# Nanobody mutants against a DUF1902 domain protein

Target, a DUF1902 domain-containing protein from Streptomycetaceae: MFSVETTTHGGMHEVVRINELAEGGVADATSLSESVLAEVRTAVRGHLDLLGHERGPALTEVVMSDAGTSIVSCRTRSL

Starting binder, a 125-residue nanobody: QVQLVETGGGLVQAGGSLRLSCAASGRPLSDYEIAWFRQAPGTEREFVALITKRDVTAYADSVKGRFVISRDNDKNMAYLQMNSLKSEDTAIYYCGAIEDIIFSPNLRPSEIDYWGQGTQVTVSS

Backbone model:
Amino acid sequence: MFSVETTTHGGMHEVVRINELAEGGVADATSLSESVLAEVRTAVRGHLDLLGHERGPALTEVVMSDAGTSIVSCRTRSL
Amino acid sequence: QVQLVETGGGLVQAGGSLRLSCAASGRPLSDYEIAWFRQAPGTEREFVALITKRDVTAYADSVKGRFVISRDNDKNMAYLQMNSLKSEDTAIYYCGAIEDIIFSPNLRPSEIDYWGQGTQVTVSS
């Protein structure tokens, strides 16, 4: 599972950080392949667009499986 | 502040259906995400269903496929259609409003900004 931190300005979502969530720990996702990171970023941005998030920080939890990328949850704060 | 009033509760036979309504006043319902929670005696309030401002929905596993959340912003109303009711669905059902955008299949009660007073649903076997 991944934890994705974003900030949004005018509906444009900037990924600030991606962390991999493992058994009781958090690791920086810097060791992941670019294709994995790109898929995660695309999924998160698409979900924020679907929700209509226009401004502020968000924290999105994502799982990847053989079936693809799924959004588990998303929490935002408005200004 | 938004005020919420639930109606539509009552006694229903197992396998039956019931539609709950949540009437909002004071503020437009379109400003909020709407969630339904329920509480059986001796338990904490548990998440049932969520509808976001953009009508994205999420459901607790225990109600998926049986309950449908909806809203009608023009009437300032939200609804919970409950089908195939079981005795374990017996509870007080609460409507809640959330100012922030949240999507989750399991909201916490602390994430609700405004609560209604609840309506009793009793499912008899």
């Amino acid at each position: 599972m991944f934890s994705v931190e974003t900030t949004t300005h005018g509906g444009m979502h900037e990924v600030v950080r991606i962390n991999e969530l493992a058994e009781g720990g958090v690791a920086d996702a810097t060791s992941l392949s670019e294709s994995v990171l790109a898929e995660v970023r695309t999924a998160v941005r698409g979900h924020l667009d679907l929700l209509g998030h226009e401004r502020g920080p968000a924290l999105t939890e994502v799982v990847m499986s053989d079936a693809g990328t799924s959004i588990v949850s998303c929490r935002t704060r408005s200004l | 502040q938004v005020q919420l009033v639930e109606t539509g509760g009552g006694l229903v036979q197992a396998g039956g259906s019931l539609r709950l309504s949540c009437a909002a006043s004071g503020r437009p319902l379109s400003d909020y995400e709407i969630a339904w929670f329920r509480q059986a005696p001796g338990t904490e309030r548990e998440f049932v269903a969520l509808i976001t401002k953009r009508d994205v929905t999420a459901y607790a596993d225990s109600v998926k496929g049986r309950f449908v959340i909806s809203r009608d912003n023009d009437k300032n109303m939200a609804y919970l259609q409950m089908n195939s009711l079981k005795s374990e669905d017996t509870a007080i059902y609460y409507c809640g409003a959330i100012e922030d955008i949240i999507f989750s299949p399991n909201l916490r009660p602390s994430e609700i900004d405004y609560w209604g007073q609840g309506t009793q649903v009793t499912v008899s076997s």

The site spanned a target helix bearing His47, Leu50 and Leu51, a strand from Ile71 to Thr76, and the adjoining loops. The binder's CDR2 met the helix, while its CDR3 reached both helix and strand. Residues are numbered sequentially along each chain, without an antibody numbering scheme.

All structures and changes in binding came from computation, and none was measured. Each mutant was built on and compared with the reference, meaning the best design up to that point.

## 1. I101T/S104Y

Binder Ile101, in CDR3, lay against target Leu51, His53 and Thr76, and its backbone hydrogen-bonded to Thr76. Binder Ser104 only grazed target Val72, Ser73 and Arg75.

I101T/S104Y was expected to lower affinity sharply and was dropped. The mutant could not be placed reliably on the target. Threonine may have offered Leu51 too little nonpolar surface, or tyrosine may have crowded the strand, but the two effects were not separated.

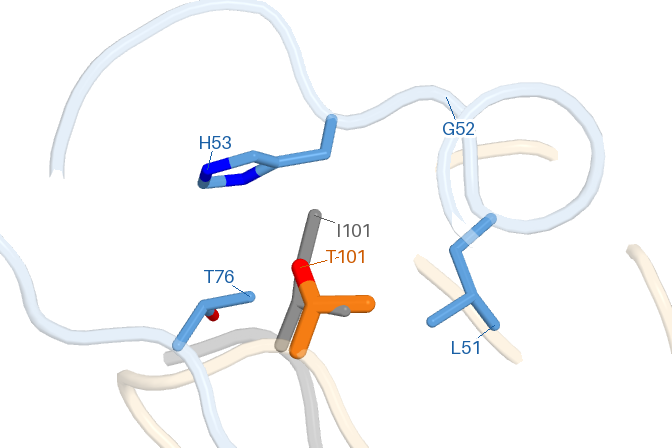
I101T, with the old side chain in gray, the new one in orange, and target Leu51, Gly52, His53 and Thr76 in blue. The close-ups each come from a single predicted structure, whose polar contacts are dashed; some don't hold up in repeat predictions, and the text doesn't count them.

## 2. F103P

Binder Phe103, in CDR3, rested between the target's helix and strand, touching His47, Leu51, Ile71, Val72 and Ser73. Its backbone hydrogen-bonded to that of target Cys74.

The F103P variant's predicted affinity sank far below the reference, and no dependable binding mode emerged. Proline lacks both a large ring and a backbone NH, so it probably left the hydrophobic patch uncovered and may have disrupted the pairing with Cys74. Phe103 stayed.

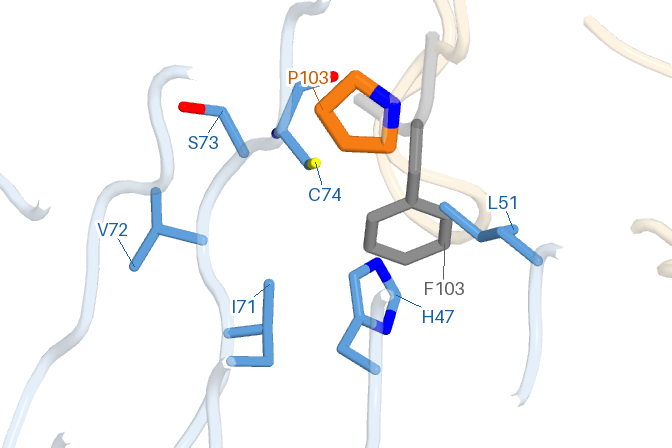
F103P beside target His47, Leu51 and Ile71 through Cys74.

## 3. R54S/E111D

Binder Arg54, in CDR2, lay against target Leu51 and Gly52. Binder Glu111, in CDR3, formed a salt bridge with target Arg75.

With R54S/E111D, the modelled association seemed to deteriorate, and the pair was rejected. Ser54 still touched Leu51 and gained a hydrogen bond to the backbone of target Leu50, but lost Gly52. Asp111 kept the salt bridge. The new bond may not have repaid the loss of arginine's long side chain, though the shorter acid could also have contributed.

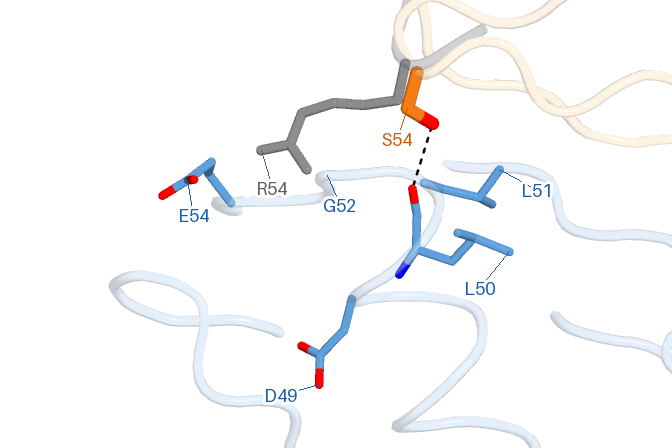
R54S beside target Asp49, Leu50, Leu51, Gly52 and Glu54.

## 4. F103W

Binder Phe103 covered the patch formed by target His47, Leu51 and Ile71 through Ser73, with its backbone paired to Cys74.

Owing to F103W, the predicted complex strengthened, and this mutant became the reference. Trp103 touched the same residues and kept the backbone bond. Its broader indole ring probably filled the space between helix and strand more completely. Binder Asp100 also gained a hydrogen bond to target Ser78, which may have helped.

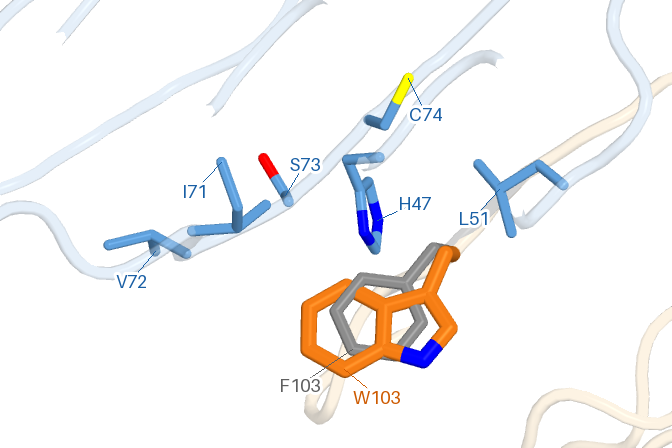
F103W beside target His47, Leu51 and Ile71 through Cys74.

## 5. V56P/W103K

Binder Val56, in CDR2, touched target Leu50 and Leu51. Binder Trp103 bridged the helix and the strand around target Ile71.

With V56P/W103K in place, the binder was predicted to bind far worse, and neither mutation was kept. Its position on the target became uncertain. Lysine would put a flexible, charged group on a largely nonpolar patch, and proline could distort CDR2. Either might have been enough.

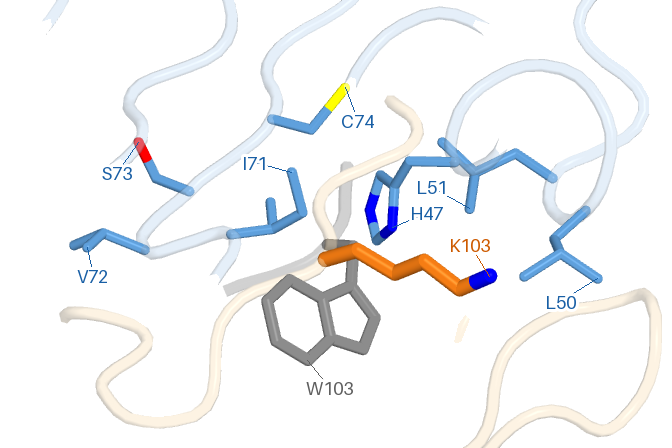
W103K beside target His47, Leu50, Leu51 and Ile71 through Cys74.

## 6. W103F/S104P

Binder Trp103 lay against target His47, Leu51 and the strand, while neighboring Ser104 brushed target Val72, Ser73 and Arg75.

W103F/S104P was expected to cut affinity severely and was discarded. No trustworthy arrangement of the complex was found. Phenylalanine had supported a modelled complex in the starting design, so suspicion fell mainly on Pro104. Its constrained backbone may have pulled CDR3 out of line with the strand, compounding the loss of tryptophan.

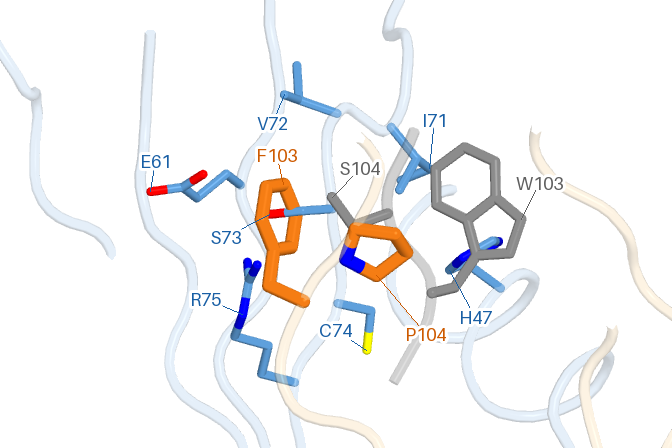
W103F/S104P laid onto the reference's pose, with target His47, Glu61 and Ile71 through Arg75.

## 7. I112V

Binder Ile112, late in CDR3, had no persistent contact with the target.

The I112V variant's predicted affinity stayed about level with the reference. Val112 did not engage the target either, and removing a methyl group away from the interface probably disturbed little. The reference kept Ile112.

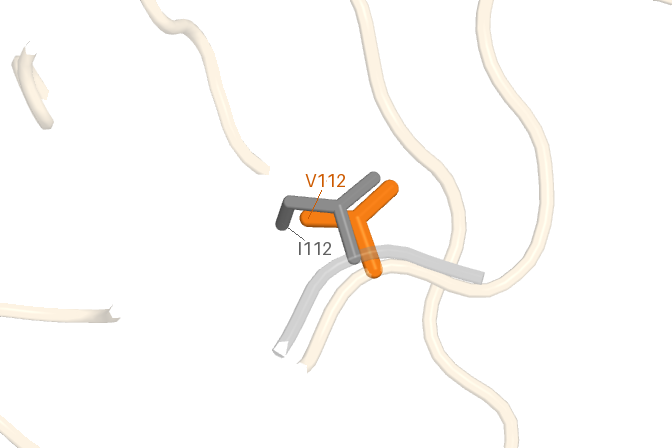
I112V, with no target residue close enough to be drawn.

## 8. D100P/W103M

Binder Asp100, in CDR3, hydrogen-bonded to both the backbone and side chain of target Ser78. Binder Trp103 covered the patch around target Leu51 and Ile71.

With D100P/W103M, the modelled association seemed to deteriorate badly, so the pair was set aside. The binder no longer docked convincingly. Methionine is hydrophobic but lacks a broad, rigid face. Proline could not replace aspartate's side-chain bonds and might have bent the loop just before Ile101. The share of each was unknown.

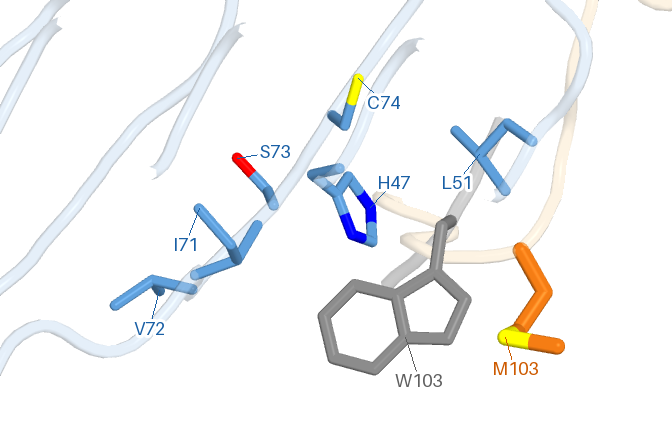
W103M beside target His47, Leu51 and Ile71 through Cys74.

## 9. E99K

Binder Glu99, near the start of CDR3, made no lasting contact with the target.

After E99K, the predicted complex stayed about as strong as before. Lys99 also remained clear of the target, which probably explains why reversing the charge mattered so little. The mutation was not carried forward.

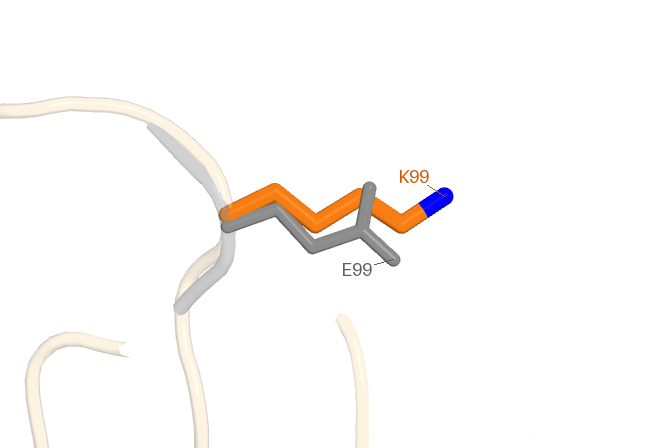
E99K, with no target residue near enough to be shown.

## 10. K53R/I98L

Neither binder Lys53, in CDR2, nor binder Ile98, at the base of CDR3, touched the target consistently.

With K53R/I98L in place, the binder was predicted to bind better, and this mutant became the reference. Arg53 and Leu98 made no steady target contacts either, so the contacts did not explain the gain. These conservative changes might have helped support the binding loops, but neither was tested alone.

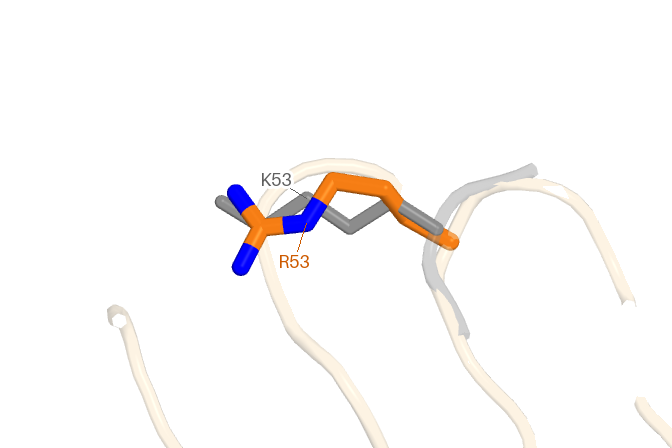
K53R, with no target residue close enough to be drawn.

## 11. E33D/I112V

Binder Glu33, in CDR1, and binder Ile112, in CDR3, both lacked a steady partner on the target.

E33D/I112V was expected to leave affinity essentially intact. Asp33 and Val112 likewise stayed out of the interface. Each was one carbon shorter and kept its chemical character, which was probably easy to accommodate. Neither was adopted.

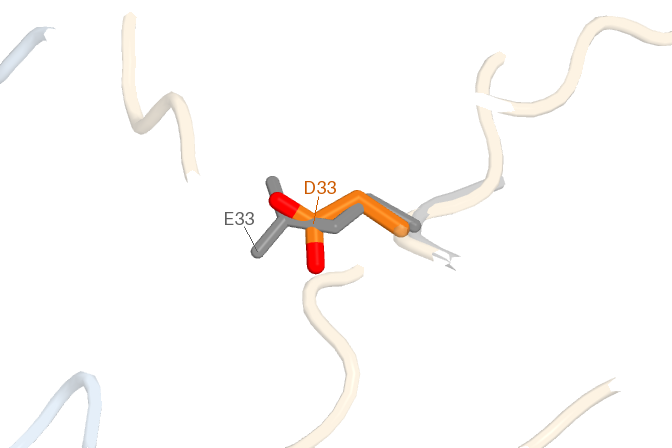
E33D, with no target residue within drawing range.

## 12. W103S/R108Y

Binder Trp103 sat against target His47, Leu51 and Ile71 through Ser73. Binder Arg108, also in CDR3, lay close to the like charge of target Arg75.

The W103S/R108Y variant's predicted affinity fell far below the reference, and it was rejected. The model gave no credible placement. Tyrosine would remove the possible repulsion, but small, polar serine would leave the hydrophobic patch bare. The lost ring was the likelier cause, although R108Y was never assessed separately.

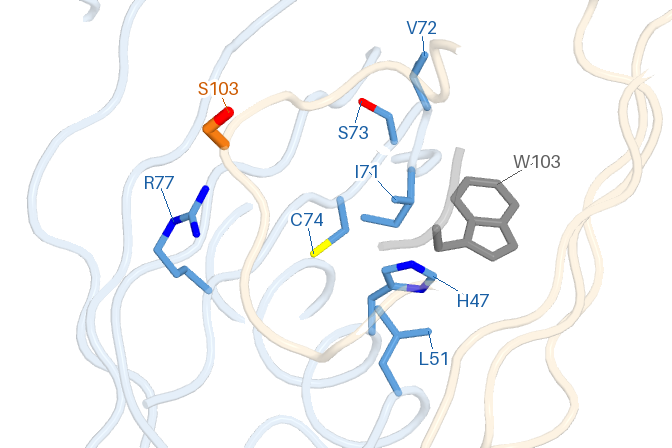
W103S laid onto the reference's pose, with target His47, Leu51, Ile71 through Cys74, and Arg77.

## 13. E99K

Binder Glu99 still had no regular target contact in the reference that now carried Arg53 and Leu98.

With E99K, the modelled association seemed to hold. This time Lys99 just brushed target Ser78, a contact apparently too marginal to matter. Glu99 was retained.

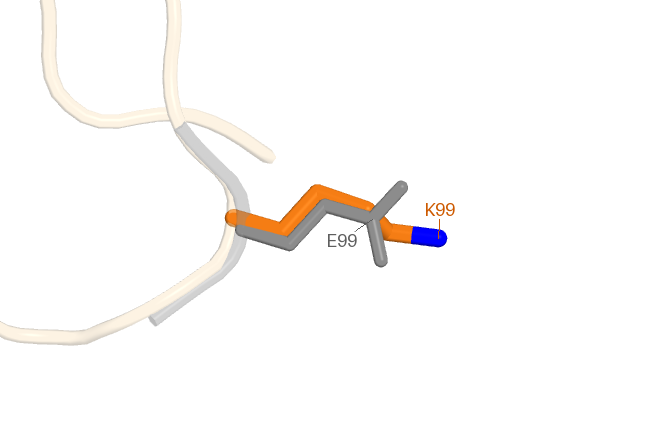
E99K, with no target residue close enough to be drawn.

## 14. I112V

Binder Ile112 also remained outside the interface in this reference.

After I112V alone, the predicted complex was about as stable as before. Val112 found no target partner, again suggesting that either branched side chain served here. The reference was unchanged.

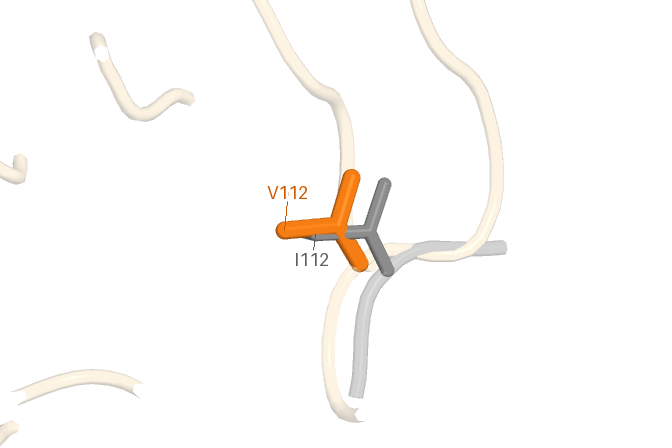
I112V, with no target residue near enough to be shown.

## 15. V56W

Binder Val56 rested against the adjacent Leu50 and Leu51 of the target helix.

With V56W in place, the binder was predicted to bind much worse, and valine was kept. Trp56 touched Leu50 but no longer Leu51. The indole was probably too bulky to settle against both leucines and may have displaced CDR2. Hydrophobicity alone did not appear sufficient here.

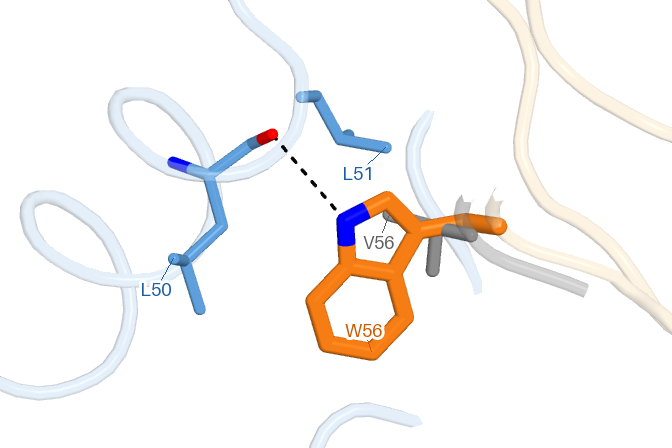
V56W beside target Leu50 and Leu51.

## 16. V56I/I102V

Binder Val56 contacted target Leu50 and Leu51, while binder Ile102, in CDR3, lay along target Arg75.

V56I/I102V was expected to leave affinity roughly unchanged and was not adopted. Ile56 retained Leu51 but lost Leu50, and Val102 still touched Arg75. Both remained compact, branched and nonpolar, which probably preserved the fit, although opposing effects could have cancelled. Comparison with V56W hinted that Leu51 was the more important leucine.

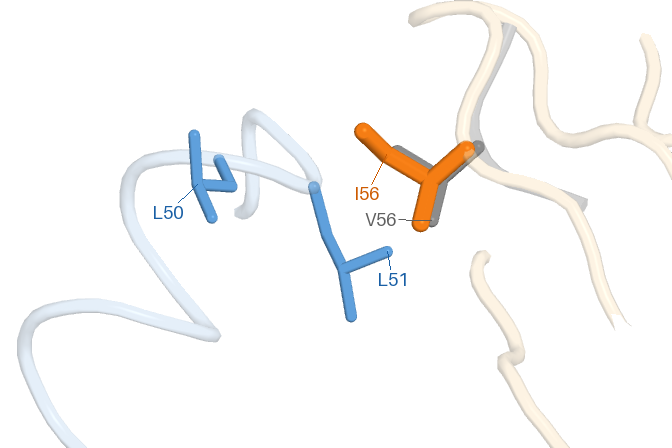
V56I beside target Leu50 and Leu51.

## The best design

The best design was mutant 10, which differed from the start by K53R/I98L/F103W. It was predicted to bind better than the starting nanobody, and its interface was modelled with moderate confidence.

Final sequence: QVQLVETGGGLVQAGGSLRLSCAASGRPLSDYEIAWFRQAPGTEREFVALITRRDVTAYADSVKGRFVISRDNDKNMAYLQMNSLKSEDTAIYYCGALEDIIWSPNLRPSEIDYWGQGTQVTVSS

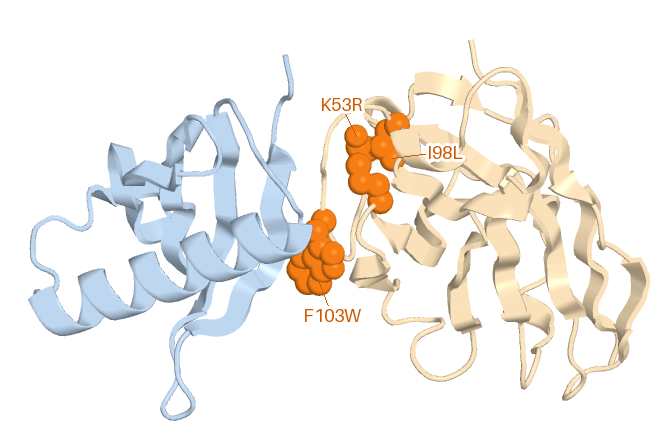
The whole final complex, with the target in pale blue, the binder in pale orange, and side chains that differ from the start as orange spheres.

## What the target favored

The predictions favored a large aromatic at binder position 103, covering target His47, Leu51 and Ile71 through Ser73, with its backbone paired to Cys74. Tryptophan did better than phenylalanine. Proline fared very poorly, as did lysine, methionine and serine, though those three came with second mutations.

Around that anchor, the favored design used nonpolar side chains for packing: Ile101 against target Leu51 and Thr76, with backbone bonds to Thr76, and isoleucine or perhaps valine at 102 along target Arg75. In CDR2, the predictions favored valine or isoleucine at 56 and disfavored tryptophan. They also supported keeping the long Arg54 over target Leu51 and Gly52 and the acidic Glu111 opposite Arg75, although these two were only changed together.

Outside the interface, Arg53 and Leu98 were favored as a pair, while the changes tried at 33, 99 and 112 made little difference. The main things to avoid appeared to be losing the ring at 103, adding bulk at 56, and putting proline in the contacting loops. Keeping serine at 104 also looked prudent, since both mutants that replaced it were predicted to bind far worse.